Tuning a minibinder against an IS200/IS605 transposase

The starting design is a 64-residue helical minibinder, set against a helical surface of an IS200/IS605 family transposase from Balneolaceae. All structures and binding effects described here come from computation, and none has been measured.

Target sequence: MEKTYSRIYIHFFFGTKNSQKLIKPEIEKRLWSYIGAIGKRMGVKPIAIGGHQDHLHLLLSVPPNLSVSFIMQKLKASSSKWMNDTFYQQPRKFRWQPGYYAFSVGYSQKQRVVDYIRNQKQRHKTISFEEECRMFLDRHQVELKKTQPVKMVEKTKTGT

Starting design: MEEEREELLEKLKDRANEIAKEKGIKGLAEFYKEIKNSKELSKEEKLRMKDAIRGEVHMLKEEQ

Predicted structure:
Amino acid sequence: MEKTYSRIYIHFFFGTKNSQKLIKPEIEKRLWSYIGAIGKRMGVKPIAIGGHQDHLHLLLSVPPNLSVSFIMQKLKASSSKWMNDTFYQQPRKFRWQPGYYAFSVGYSQKQRVVDYIRNQKQRHKTISFEEECRMFLDRHQVELKKTQPVKMVEKTKTGT
Amino acid sequence: MEEEREELLEKLKDRANEIAKEKGIKGLAEFYKEIKNSKELSKEEKLRMKDAIRGEVHMLKEEQ
């Protein structure tokens, strides 16, 4: 029997351009519903969507034939247009930041990430999205210092 | 119960996705009429379903 079996969970998050607090409480569940539908149409399963004012988090079950970059490009472009068409027509000021964060999530950690995403409002009473992002980079051992001594070489040349 | 309401909406969103696959925009328009006339959904829940259906329609139009 020749079947492909996969269970790929990815935790994505990104913020609004310039940290603008444009995802108001009365808007956010509508935005989540729109994003969820776009994802489902692509064959991506939204497990959890949450956020607070200037950012969102997604836990997605991703099919093996789609790249993370394609998923993010589609979700960000479609939702930005929808936000402007629906809530910010004059002027059309809603934009996402360039880029995003993406971290794999094991099946045994799925519910912990769901709970984390559902608790965004409480969490952000005391920390900013920027601080949250730094904590995730540190937790996942992402090297911010490209001079770390596996020879301290050239990967960091572009310096951006 | 809030959790039960979220489960109901998720099932309706899954149904909207299936209708989009099988019947396209015409089927979604018919489903939206059902949503609008529902006596079981709150006004906010109807708006969230409208937004989900708009997402399905957007994707279908891009595929054409």

The target's surface is rich in positive charge. Helix 1 of the binder lies along one side of it, where E10 and D14 form salt bridges with target K40, N17 rests against the same lysine, and K13 hydrogen-bonds to target S33.

Helix 3 supplies most of the other contacts. Binder L47 and D51 meet target R30, with D51 also reaching target W82, while binder R48 sits near target K29. Further along, binder M59 nestles among target I38, R41 and K74, and binder E62 and E63 pair with K74 and R41, respectively. Each step below mutates the parent sequence, meaning the best design so far, and is compared with it.

1. A52S gives a far better predicted binder. The alanine sits against target S33, whereas the serine only grazes S33 and A37. Elsewhere on helix 3, binder R48 gains contact with target R30, and binder E56 forms a salt bridge with target R41. The serine's own contacts do not explain so large a gain, but a small polar group here may let the helix settle more favorably. S52 joins the parent sequence.

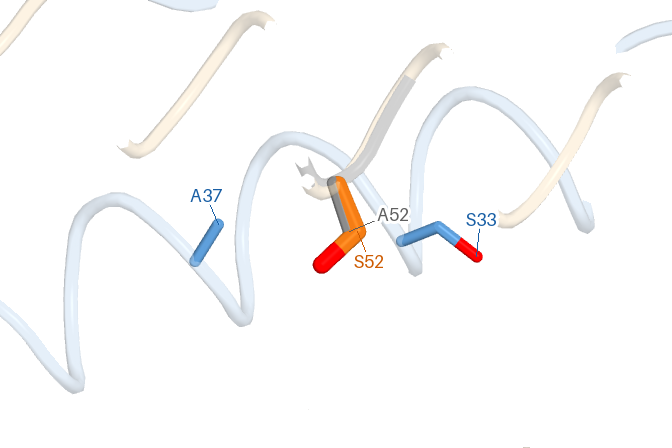
A52S beside target S33 and A37, with the old side chain in gray, the new one in orange and the target's residues in blue. These views use one predicted model apiece and draw its polar contacts as dashes; the description keeps to bonds found in a majority of the models.

2. With G55A, the modelled interface deteriorates sharply. The glycine in helix 3 lies just within reach of target Y34, A37 and I38, and the added methyl presses against them. Binder R48 gains a hydrogen bond to target S33, but binder N17, R54 and E56 lose contact with target K40, Y34 and A37, respectively. The methyl probably acts as a wedge where the helices need to approach closely. G55 stays.

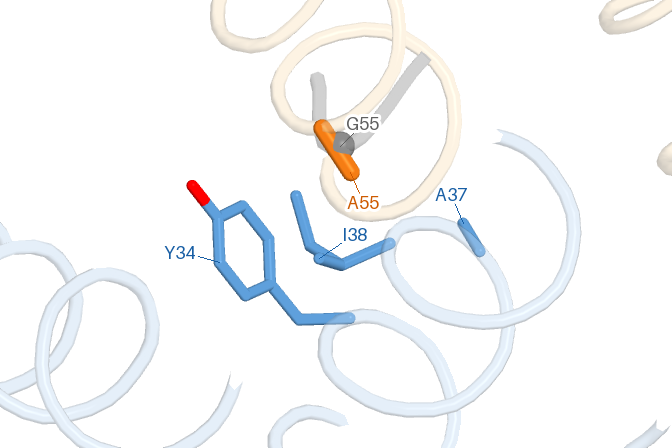
G55A with target Y34, A37 and I38.

3. R48Q and G55A together are predicted to destabilize the complex greatly. Glutamine removes a positive charge near target K29 and hydrogen-bonds to target S33, while A55 again pushes against target Y34, A37 and I38. Binder N17 and R54 lose the same contacts as before, and binder K13 rests less closely on S33. Since G55A alone is so damaging, it is the likely culprit, and the glutamine does not rescue it. Neither mutation is kept.

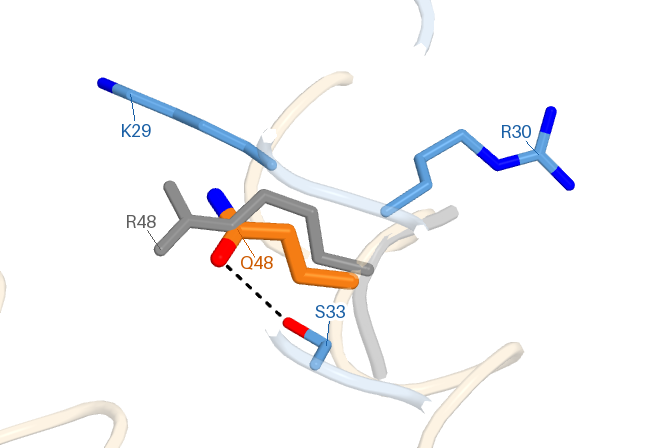
The R48Q mutation with target K29, R30 and S33.

4. R48Q alone leaves predicted affinity about the same. The glutamine still lies against target K29, without the like-charge pairing, but gives up the arginine's contact with target R30. Binder K50 now comes near R30, creating a different like-charge pairing, and binder K13 and N17 lose some packing. The gains and losses may simply cancel, and the parent sequence is unchanged.

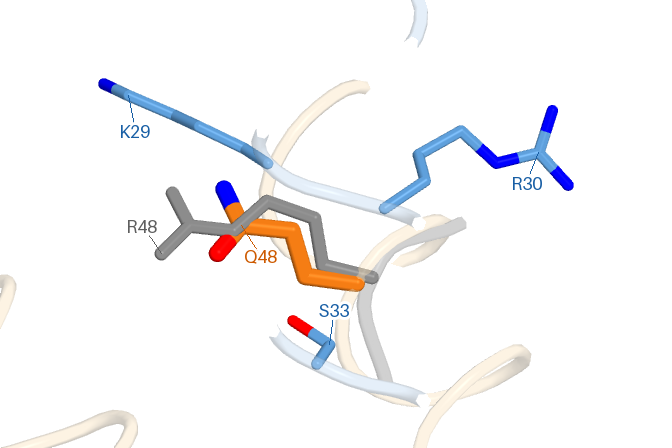
R48Q shown with target K29, R30 and S33.

5. K13Q makes a much poorer predicted binder. The helix 1 lysine lies against target S33 and hydrogen-bonds to it. With glutamine, the binder can no longer be placed reliably on the target, so there are no new contacts to interpret. Glutamine can also donate hydrogen bonds, which suggests that the lysine's reach or charge matters too. K13 is retained.

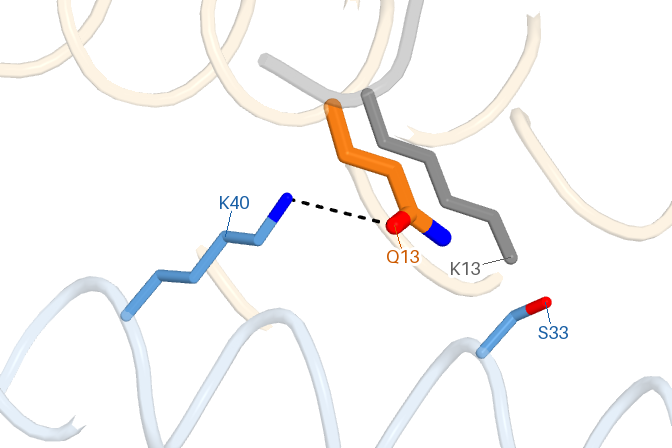
K13Q near target S33 and K40.

6. K13D is predicted to be very harmful. The lysine's bond to target S33 again gives way to a model with no dependable binding position. An acid might seem suited to such a positive surface, but aspartate is much shorter than lysine and cannot ordinarily donate a side-chain hydrogen bond. Both replacements point to a specific role for lysine, which stays.

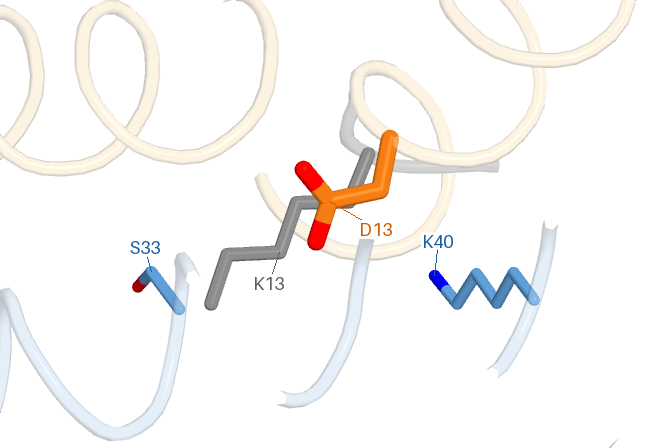
K13D with target S33 and K40.

7. R54K is predicted to be harmless, though no improvement. The helix 3 arginine leans on target Y34 and hydrogen-bonds to target T86, and lysine keeps only the tyrosine contact. The bond to T86 therefore seems to contribute little, and either long side chain can lie against the ring. The parent sequence keeps R54.

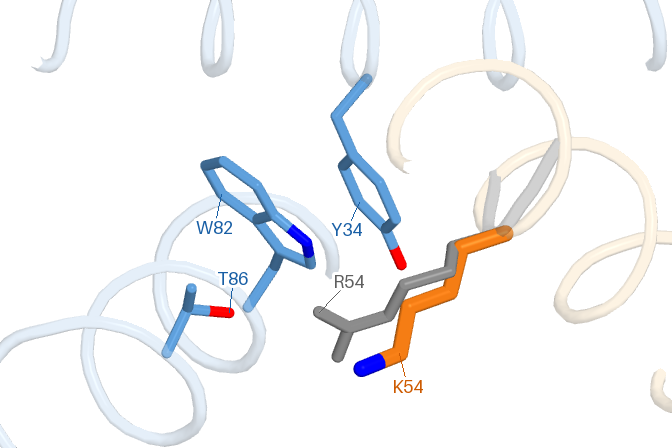
R54K alongside target Y34, W82 and T86.

8. Predicted affinity increases with E56Q. The helix 3 glutamate touches target A37 and R41 and forms a salt bridge with the latter. Glutamine keeps the packing without the charge, and binder A20 comes into contact with R41 as binder L60 leaves it. Binder E63 already offers that arginine an acid, so a neutral group of similar shape may fit more comfortably at position 56. Q56 is carried forward.

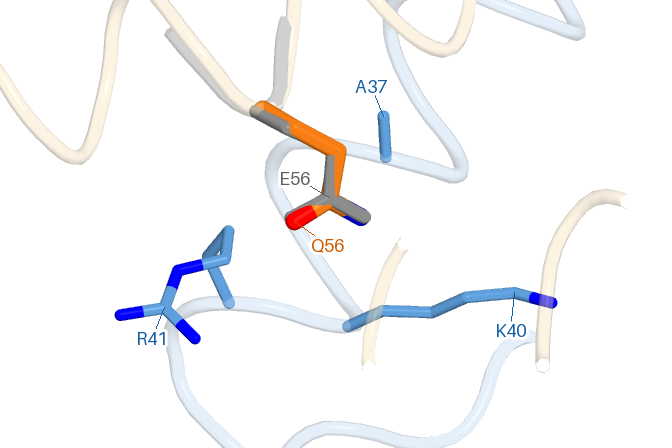
E56Q among target A37, K40 and R41.

9. After M59Q, the modelled interface deteriorates drastically. Methionine fits against target I38, R41 and K74, and the glutamine variant has no trustworthy placement on the target. Arginine and lysine have long hydrocarbon stems, so together with isoleucine they can make a greasy patch despite their charged tips. A flexible, nonpolar methionine plausibly suits that patch far better than a polar amide does. M59 remains.

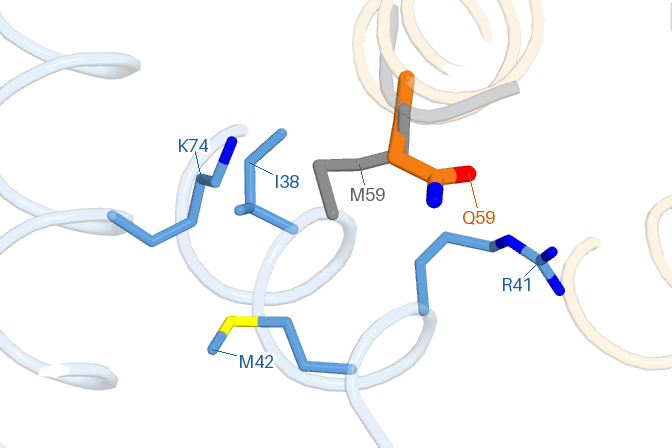
M59Q, with the variant laid onto the earlier design's pose, beside target I38, R41, M42 and K74.

10. E2M makes no appreciable difference to predicted affinity. In the parent sequence, this glutamate at the start of helix 1 reaches target K29 to form a salt bridge, while methionine makes no consistent contact with the target. Ion pairs near chain ends are often mobile and exposed to water, which may be why this one is dispensable. The mutation is not adopted.

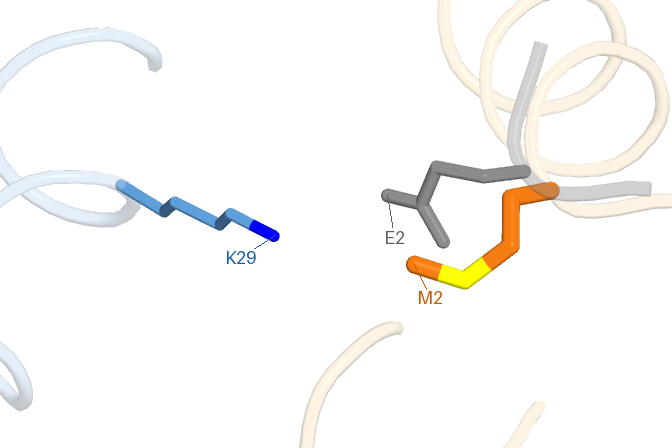
E2M and target K29.

11. K21E combined with R48Q is predicted to stabilize the complex. On helix 1, a lysine that just brushes target R41 becomes a glutamate that forms a salt bridge with it. On helix 3, glutamine keeps the contact with target K29, removes the like charge and hydrogen-bonds to target S33. Both mutations take positive charge away from a positive surface, a plausible source of the gain. R48Q was neutral in an earlier parent, but K21E has not been tried alone, so the credit belongs to the pair. Both enter the parent sequence.

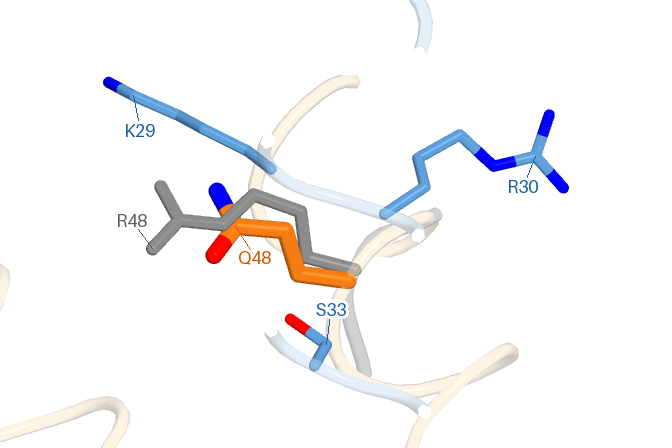
R48Q next to target K29, R30 and S33.

12. E21I with R54K yields a poorer predicted binder. Isoleucine cannot keep the salt bridge and scarcely reaches target R41, and neighboring binder A20 loses its contact with that arginine too. At position 54, lysine lies against target Y34, where the parent's arginine now only skims Y34 and W82. The earlier neutral result for R54K casts suspicion on the isoleucine, but this step does not separate them. Both are dropped.

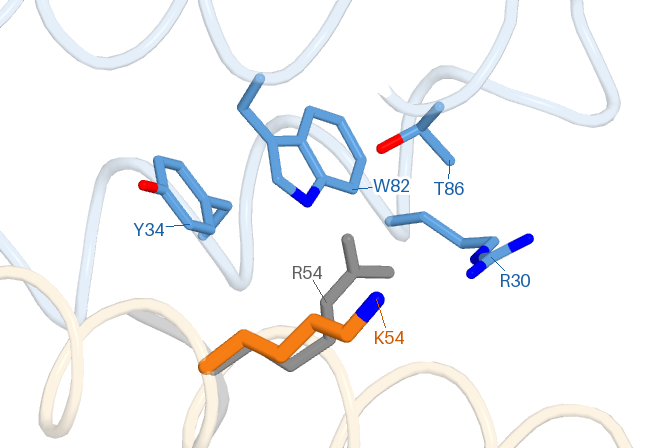
The R54K mutation with target R30, Y34, W82 and T86.

13. Predicted affinity decreases steeply with N17K and S52A. Binder K17 still touches target K40, as the asparagine does, and A52 is as lightly engaged as the serine. Around them, binder A20 and E21 lose their hold on target R41, binder L60 returns to it, and binder Q56 trades packing against target A37 for a hydrogen bond to its backbone. Adding a long, positive side chain beside K40 and undoing the first step could each contribute. The parent sequence stands.

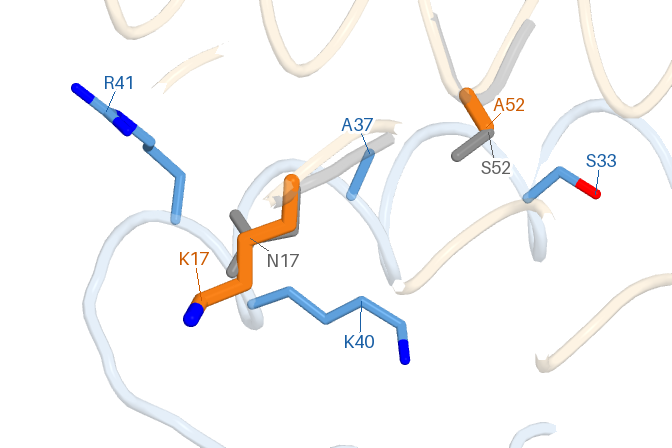
N17K and S52A with target S33, A37, K40 and R41.

14. N17Y is predicted to destabilize the complex severely. Tyrosine extends across target K40 and R41, where asparagine touches only K40. Binder L60 regains R41, but binder A20 loses it, binder Q56 leaves target A37, and binder H58 loses its hydrogen bond to target S78. The ring appears too bulky for this spot, making a contact of its own at its neighbors' expense. N17 is kept.

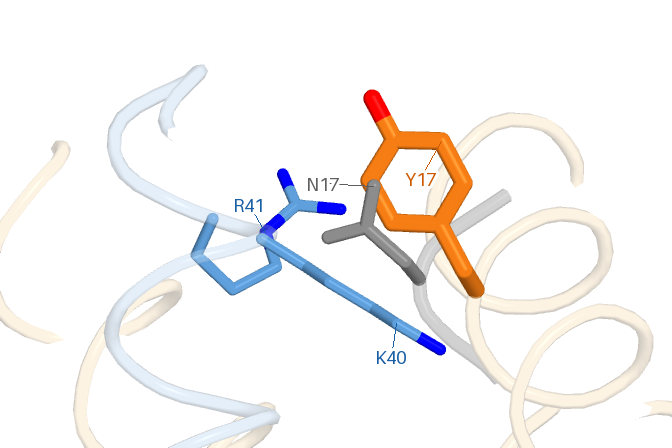
N17Y against target K40 and R41.

15. Q48T produces a far poorer predicted binder. Glutamine reaches target K29 and hydrogen-bonds to target S33. Threonine loses K29 and bonds to S33 through the backbone, as binder S52 now does, while binder K13 loses its own bond to that serine. A short, branched residue probably cannot span the space that arginine and glutamine both cover, and it is also less comfortable in a helix. Q48 stays.

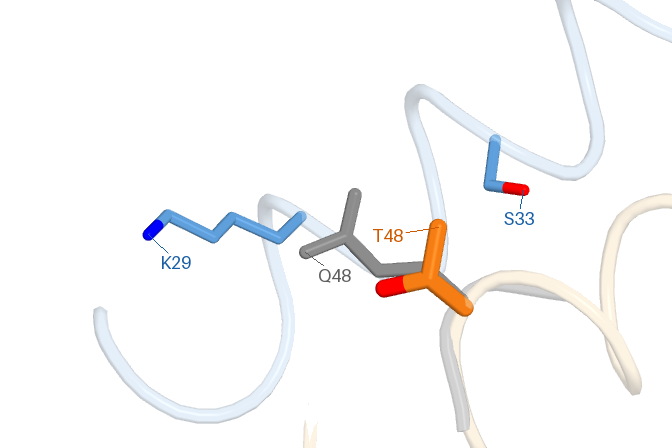
Q48T with target K29 and S33.

16. With N17E, the modelled interface deteriorates. Glutamate preserves the contact with target K40 and adds a salt bridge to target R41, so the contacts alone do not explain the decline. Favorable charge may only partly offset the cost of a longer side chain, especially with binder E10, D14 and E21 already crowding this face of helix 1 with acids. The parent sequence keeps its asparagine.

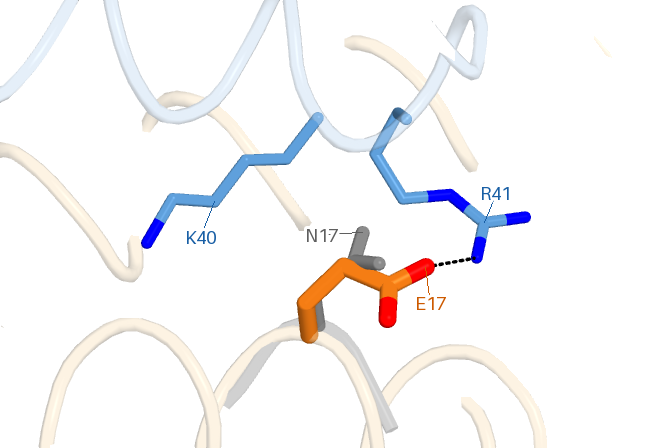
N17E beside target K40 and R41.

17. E21P is predicted to be roughly neutral. Proline gives up the salt bridge and only grazes target R41, and binder Q56 loses contact with target A37. This is surprising, since proline often disrupts helices, and it shows that the salt bridge is not essential in the model. Removing the original lysine may have mattered more in step 11 than adding an acid. E21 remains.

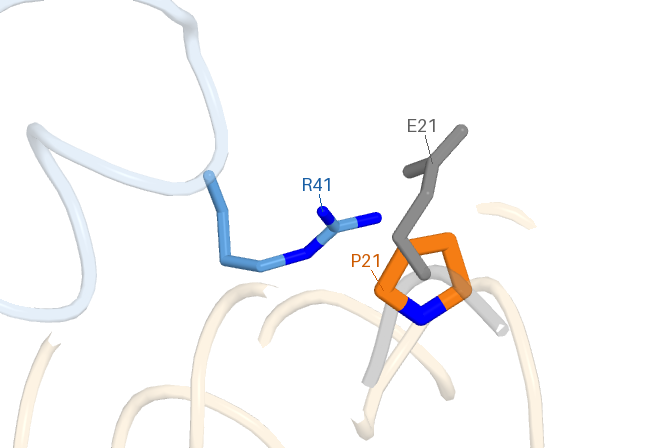
E21P near target R41.

18. N17K alone is predicted to be very harmful. Lysine retains the contact with target K40, but the disturbances of step 13 return: binder A20 and E21 disengage from target R41, binder L60 moves in, and binder Q56 shifts to the backbone of target A37. This mutation is thus enough to cause a large loss without S52A. Every replacement tried here is larger than asparagine, suggesting limited room, with charge repulsion an added burden for lysine. N17 stays.

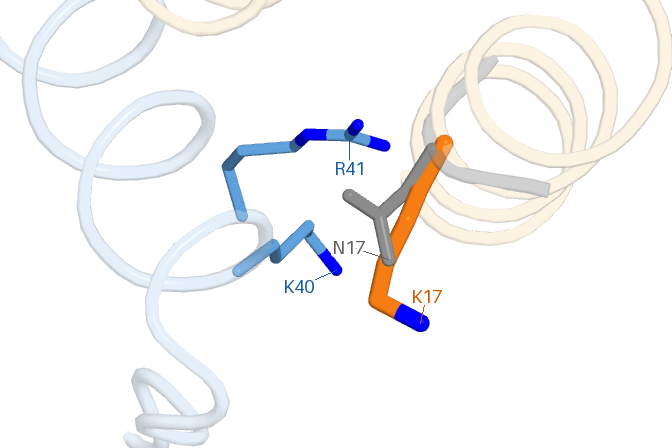
N17K with target K40 and R41.

The best design overall is the one from step 11, carrying K21E, R48Q, A52S and E56Q. It is a far better predicted binder than the starting design, and its interface is modelled with confidence.

Final design: MEEEREELLEKLKDRANEIAEEKGIKGLAEFYKEIKNSKELSKEEKLQMKDSIRGQVHMLKEEQ

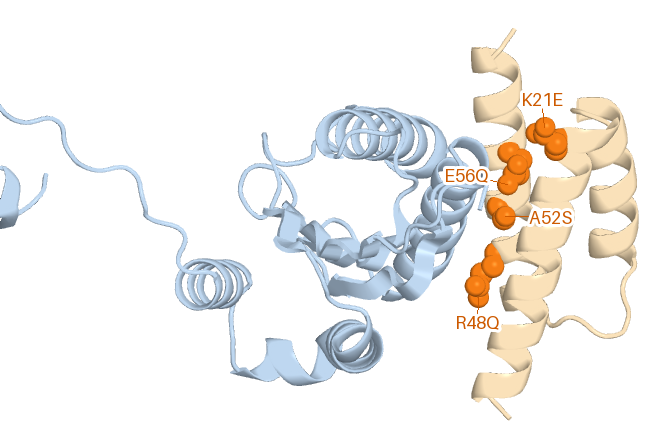
The final complex, with the target in pale blue, the binder in pale orange and the side chains that differ from the start as orange spheres.

The predictions favor a binder that fits closely along the target helix running from K29 to R41. On binder helix 3, that means glycine at 55, serine over alanine at 52, neutral glutamine at 56, and nonpolar methionine at 59 against target I38, R41 and K74. Position 48 does well with a long side chain such as glutamine that can reach target K29. On helix 1, the models favor lysine at 13 for target S33 and a compact asparagine at 17 for target K40.

Around these positions, binder E10, D14, D51, E62 and E63 pair with the target's positive residues in the final model, although none was tested by mutation. Positions 2 and 54 tolerate the replacements tried, and 21 accepts proline as well as glutamate. The predictions argue against extra bulk at 17 or 55, shorter side chains at 13 or 48, and a polar amide at 59. They also warn against adding acids wherever a salt bridge is possible, since positions 17 and 56 both do better with a neutral amide.